Q: A phenylalanine stands out on a strand near the end of the target, a DUF4279 domain-containing protein from Cystobacterineae. How does the minibinder meet it?

The target: MTHFLNIDLELRGTTGVRELVQALEPSMLVLRVTDTEASLEHREQPQSVEEGLHWLVQVVENLPAEARRHWDACEARTMDVGIQADSQPLATLFPVSRDAMAALLRIGAELLFTVYAPITDRPTRFDGKGA

The starting binder: LEPELEPEEVDGDVELSDIDEILLFSENNELKLKVTLDTDKAVEFTVKLRFTVGDQELEGTFEIEQKEGEKKVEQKVNDRFQHQYDKALAKAQQ

Modelled complex:
């Protein structure tokens, strides 16, 4: 079944990225951080795209003023929605309301959808007997 | 391009040597983990797995509960891990 997986927050900036990530860490899982880039995701897995977007916006809006300044200084702030595609059903809906869109605009965030093709059946195996 | 899977840490009722096989596979477009043990006793443990996907490394921690009389446990991975894994695969193919 085609389904929603999770939302990643992708950040790119010239300064303040590490400080911003430190402020986000209590609310989010840090996947990767450099001086200029970061990837983070929800600590709590959202049940829908809409819920996940609202929650991420709330995290950003609750940042202390210094951290919010670093957020605002980023060159790119992207919410990457991951979707696993399947042949069924014929259509799957992932609504994003006007309120969610307005929330994204308030924090200057962009929305990206990454749709993964059905997984190739090539299993990955650890064989304890072959050792 | 072939992903690799290696257990790093086992905590609980079993040791690494008690694990015959760990399989990460797709069924009905769901990513699943199957763990086959040497014992058919009821056990609970946590296994930390490292996945190598191209030049990327991913880590997942999985809680395994086997009931009395079973020798394998099959479970869907959470959507967070599936997203990370699928993203790593997509990167490795570029």
């Amino acid at each position: 079944m085609t389904h929603f997986l999770n939302i990643d927050l992708e950040l790119r900036g010239t300064t303040g990225v590490r400080e911003l990530v430190q402020a986000l860490e209590p609310s989010m899982l840090v996947l990767r951080v450099t001086d200029t880039e970061a990837s983070l995701e929800h600590r709590e897995q959202p049940q829908s795209v809409e819920e996940g977007l609202h929650w991420l916006v709330q995290v950003v809006e609750n940042l202390p003023a210094e951290a919010r300044r670093h957020w605002d200084a980023c060159e790119a702030r992207t919410m990457d929605v991951g979707i696993q595609a399947d042949s069924q059903p014929l259509a799957t809906l992932f609504p994003v309301s006007r309120d969610a869109m307005a929330a994204l605009l308030r924090i200057g965030a962009e929305l990206l959808f990454t749709v993964y093709a059905p997984i190739t059946d090539r299993p990955t195996r650890f064989d304890g007997k072959g050792a | 391009l072939e992903p690799e899977l290696e257990p790093e840490e086992v905590d609980g009722d079993v040791e690494l040597s008690d694990i015959d096989e760990i399989l990460l596979f797709s069924e009905n477009n769901e990513l699943k983990l199957k763990v086959t043990l040497d014992t058919d006793k009821a056990v609970e443990f946590t296994v930390k797995l490292r996945f190598t996907v191209g030049d990327q490394e991913l880590e997942g921690t999985f809680e395994i509960e086997q009931k009395e009389g079973e020798k394998k446990v099959e479970q869907k991975v959470n959507d967070r891990f599936q997203h990370q894994y699928d993203k790593a695969l997509a990167k490795a193919q570029q």

A: That is target F126. The binder's second strand pairs with the target's along T124, F126 and G128, while its helix lies across the target's sheet. Every structure and effect on binding here is a computational judgment of a modelled interface, not a measurement.

Q: What does D86S do in the binder's helix?

A: Computed binding goes up sharply, and this mutant becomes the current lead. Serine rests against target Y116, as aspartate did, and new hydrogen bonds join binder N28 to target M1 and binder D79 to target H3. Shedding a negative charge may help, since target D8, E10 and D80 lie nearby.

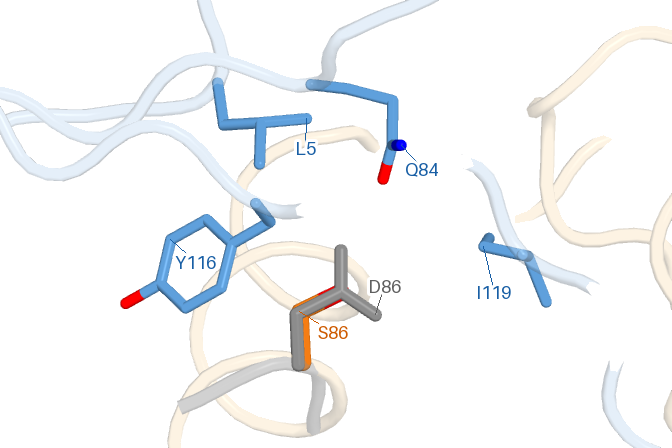
D86S with target L5, Q84, Y116 and I119, showing the old side chain in gray, the new in orange and target residues in blue. Dashes in these pictures mark polar contacts in a single prediction; the text counts only contacts that most of the models share.

Q: And L5E, in the binder's first strand?

A: The calculation strongly disfavors it. Leucine lies against target T124 and F126, whereas the glutamate mutant cannot be placed reliably. A charge probably suits that aromatic patch poorly.

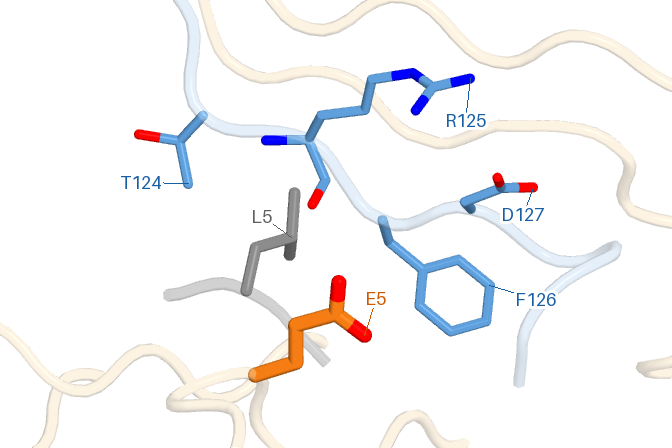
L5E laid onto the current lead's pose, with target T124, R125, F126 and D127.

Q: What about L5T?

A: It is predicted to destabilize the complex. Threonine still touches target T124 and F126, but binder Y85 loses its hydrogen bond to T124. Both swaps here suggest a preference for leucine's larger nonpolar surface.

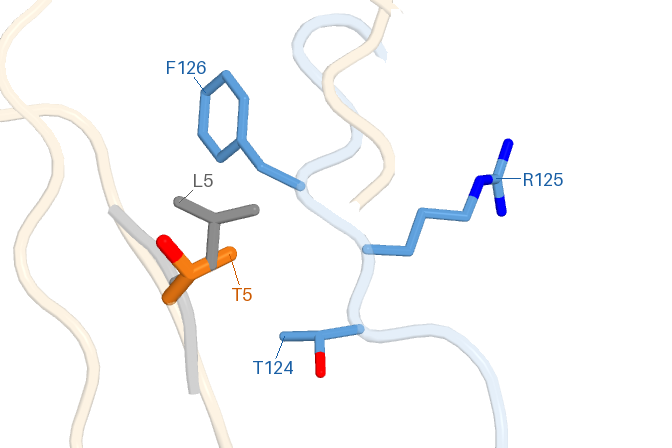
L5T with target T124, R125 and F126.

Q: How does L23I fare, in the second strand?

A: Computed binding is essentially unchanged, so leucine stays. Isoleucine keeps the contact with target R125 and gives up P123, which therefore seems dispensable for this position.

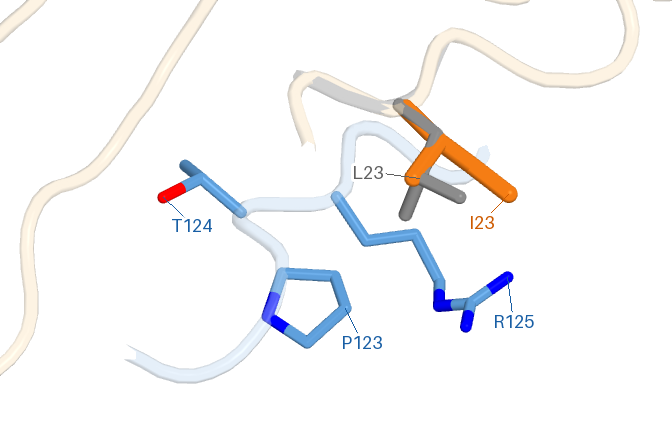
L23I with target P123, T124 and R125.

Q: And I22Y with L23M?

A: Computed binding goes down. Tyrosine retains isoleucine's backbone bond and side-chain contact with target F126, and methionine, like leucine, touches P123 and R125. Binder E21 stops leaning on R125, and binder Y85 loses its bond to T124. The bulkier or more flexible side chains may fit less well, but neither can be singled out.

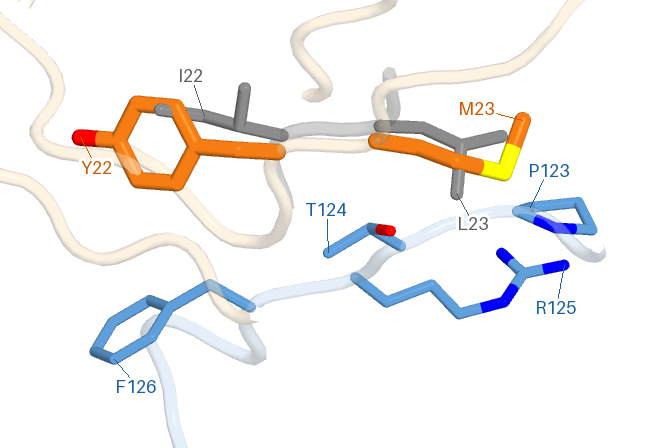
I22Y and L23M with target P123, T124, R125 and F126.

Q: What of P7V with L23V?

A: The calculation favors the pair, which joins D86S in the current lead. V7 touches target F126 as proline did, and V23 keeps R125 while releasing P123. Binder L5, L16 and F51 gain contacts with target R125, F126 and T124, respectively, although a few others disappear. Valine suits strands and may settle the pairing, but the credit belongs to the swaps jointly.

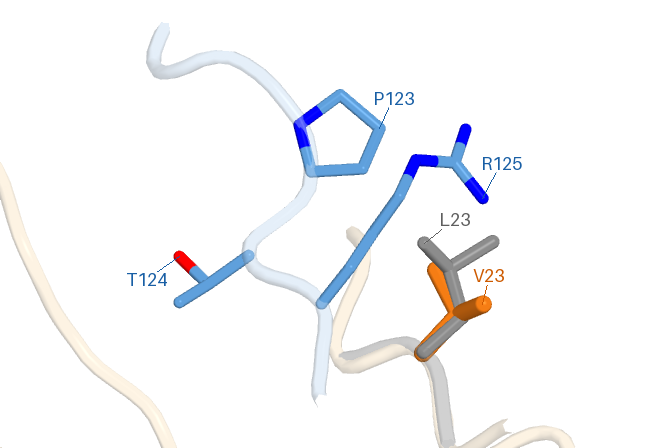
L23V with target P123, T124 and R125.

Q: Next, D20L in the second strand with R80E in the helix?

A: Computed binding falls steeply. Binder L20 keeps the backbone bond to target G128 but loses aspartate's salt bridge to K129. Binder R80 had a salt bridge to target E41 and hydrogen bonds to the backbone from H42 to Q45; glutamate reaches only N6 and Q45. Reversing the charge beside E41 looks costly, though either swap could contribute.

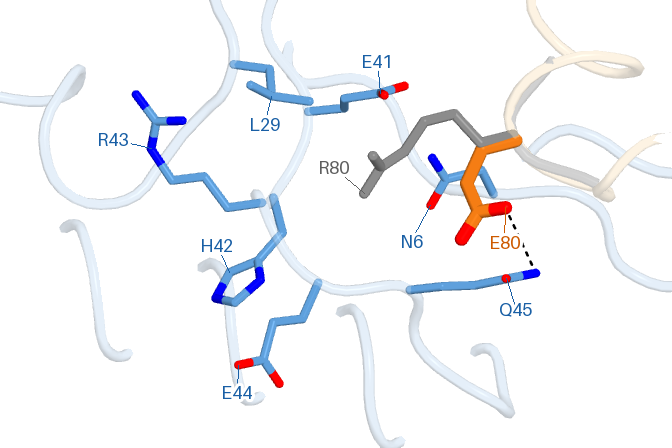
R80E with target N6, L29, E41, H42, R43, E44 and Q45.

Q: What does P3R do, in the binder's opening loop?

A: It is disfavored by the calculation. Proline only grazes target T124, while arginine forms a salt bridge to D121 and bonds to R122's backbone, close to that residue's positive charge. Binder F51 and Y85 lose their contacts with target T124 and I119. Giving up proline's rigidity may cost more than the new bridge returns.

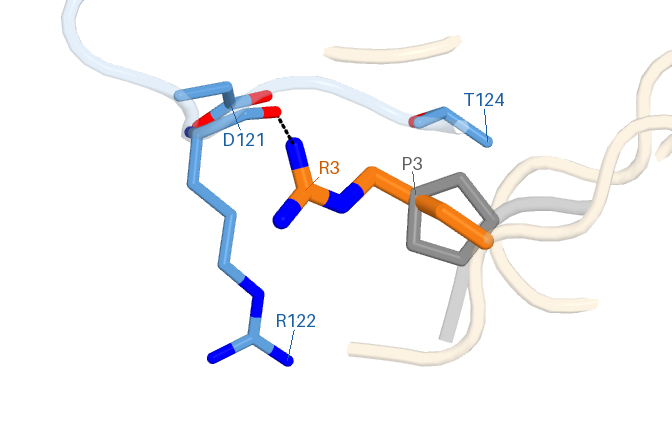
P3R with target D121, R122 and T124.

Q: And P3R together with D55N, in another loop?

A: This mutant is predicted to destabilize the complex. R3 again bridges to target D121, and also touches T124. Binder position 55 has no lasting target contact with either side chain, so the loss plausibly follows P3R.

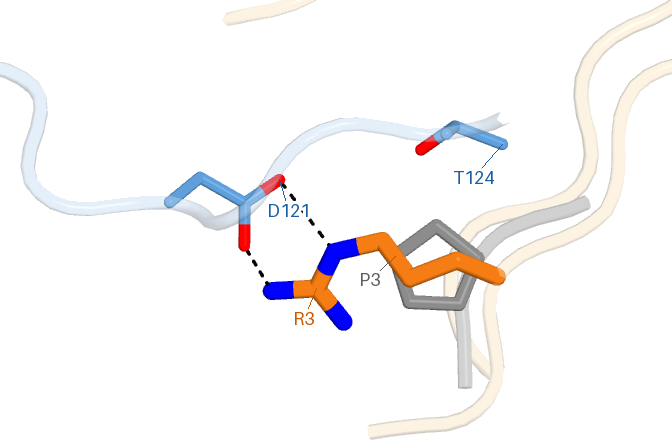
P3R with target D121 and T124.

Q: How about L24F, in the second strand?

A: Computed binding drops. Both residues bond to target T124 through the backbone, but binder L5, F51 and Y85 each lose a contact. The larger ring may disturb the binder's own packing.

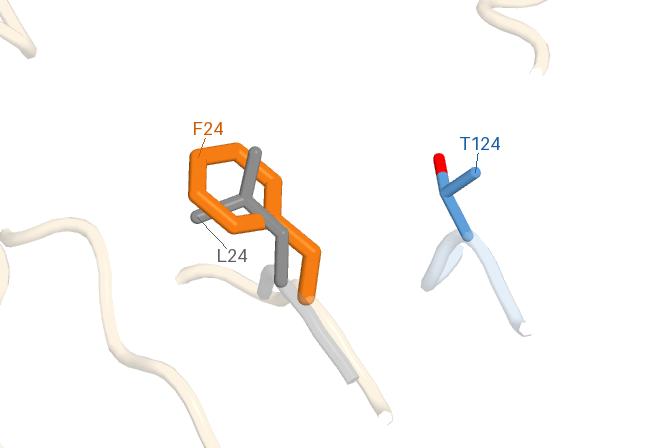
L24F with target T124.

Q: What happens with R80W and H83Q in the helix?

A: The prediction is a large destabilization. Tryptophan touches and hydrogen-bonds to target E41, but lacks arginine's salt bridge and its bonds to the H42–Q45 backbone. Glutamine keeps histidine's contacts with target L5, N6 and Y116 and adds a bond to N6's backbone, while losing D8 and G82. Both mutants lacking binder R80 fare badly, which suggests it matters, though each carries a second swap.

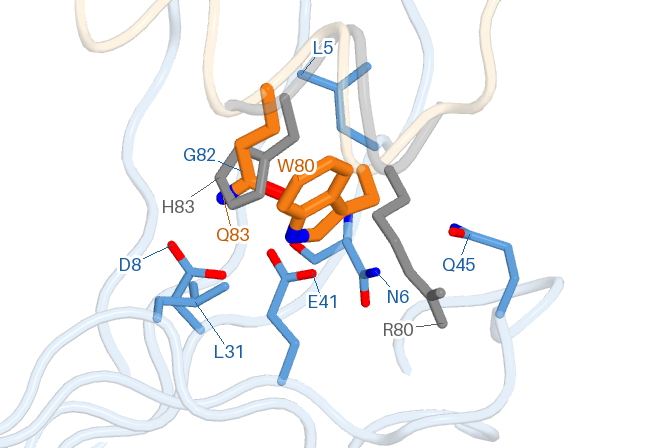
R80W and H83Q with target L5, N6, D8, L31, E41, Q45 and G82.

Q: And E4L, in the first strand?

A: The calculation is indifferent, and the swap is not kept. Either side chain merely brushes target T124. The salt bridge from binder E2 to target R122 disappears at no evident cost.

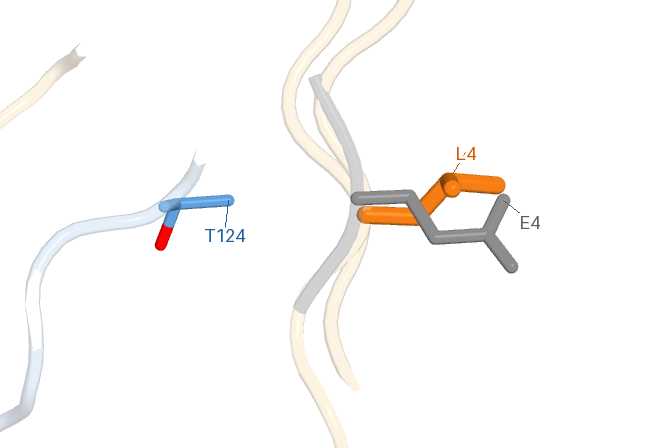
E4L with target T124.

Q: What about E2D, in the opening loop?

A: Computed binding holds about level, leaving the current lead in place. The shorter aspartate loses the bridge to target R122 and finds no regular partner, again suggesting that this bridge adds little.

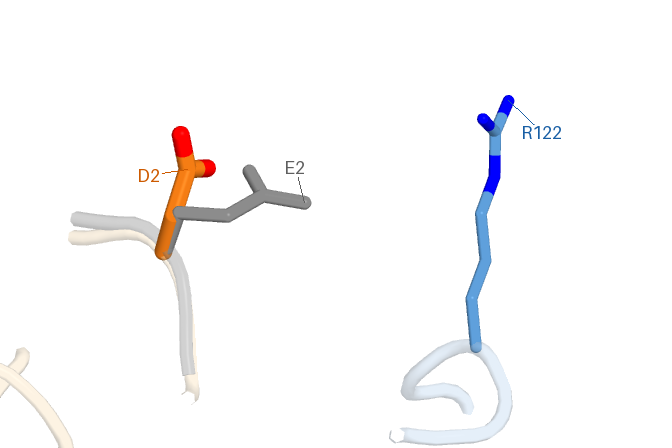
E2D with target R122.

Q: And P3R combined with E4L?

A: The pair is disfavored in the calculation. R3 engages target D121 and R122, L4 still just skims T124, and binder F51 and Y85 lose their contacts. Since E4L alone is neutral, P3R is the likely cause.

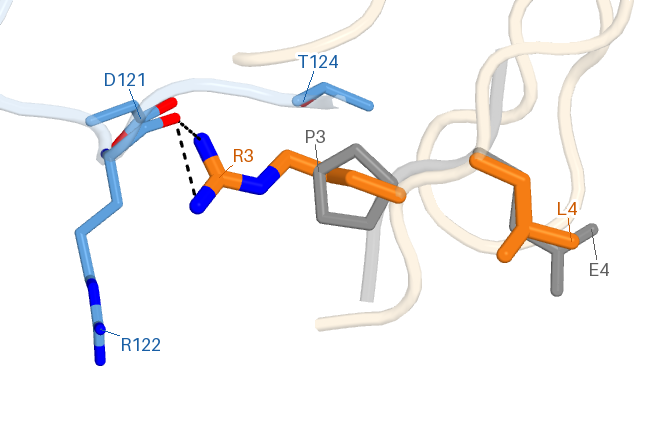
P3R and E4L with target D121, R122 and T124.

Q: How does Q66V fare, in the binder's fifth strand?

A: Computed binding goes down. Neither residue has a persistent contact with the target. Some contacts shift elsewhere, but they do not clearly explain the result.

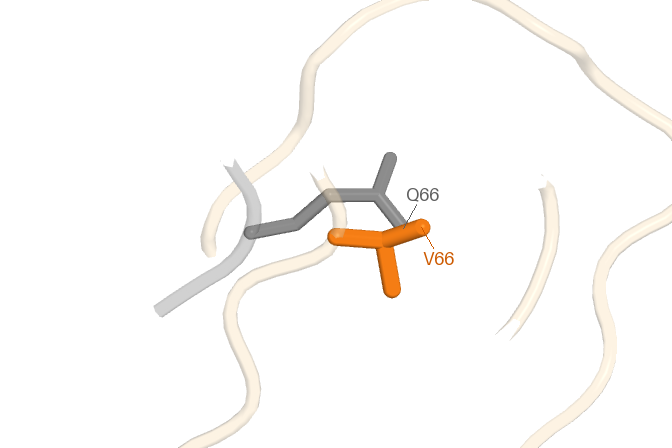
Q66V, with no target residue close enough to draw.

Q: And E21L in the second strand with F51H in the fourth?

A: The calculation disfavors them heavily. Binder position 21 trades its salt bridge to target R125 for a contact with D127, while histidine touches T124 as phenylalanine did. The lost charge pair or a more polar residue at 51 could be responsible.

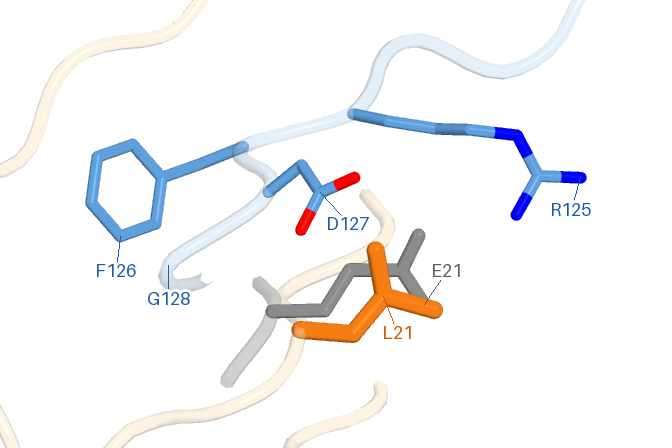
E21L with target R125, F126, D127 and G128.

Q: Which design comes out best overall?

A: The one carrying P7V, L23V and D86S, which the calculation favors far above the start, with a confidently modelled interface.

Its sequence: LEPELEVEEVDGDVELSDIDEIVLFSENNELKLKVTLDTDKAVEFTVKLRFTVGDQELEGTFEIEQKEGEKKVEQKVNDRFQHQYSKALAKAQQ

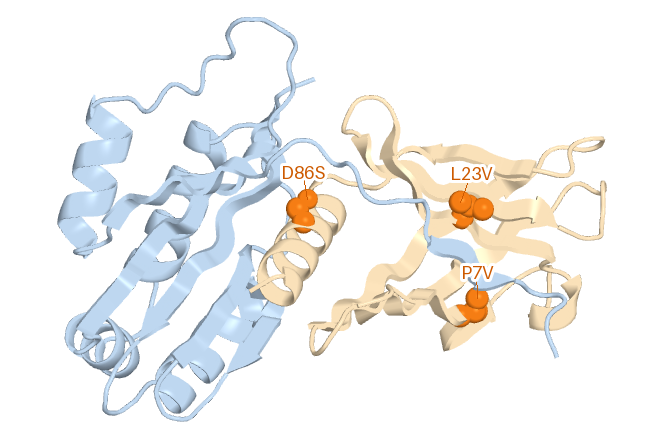
The whole final complex, with the target pale blue, the binder pale orange and side chains that differ from the start as orange spheres.

Q: What does this target want from a binder?

A: The predictions favor a strand paired with target T124, F126 and G128 through binder positions 24, 22 and 20, with nonpolar side chains around F126: leucine at 5, valine at 7 and isoleucine at 22. On the helix, they favor serine over aspartate at 86, beside target Y116.

Combined swaps give less certain support for valine at 7 and 23, histidine at 83, phenylalanine at 51, and complementary charges: binder D20, E21 and R80 facing target K129, R125 and E41. The predictions argue against polar residues at binder position 5, arginine at 3, phenylalanine at 24 and valine at 66.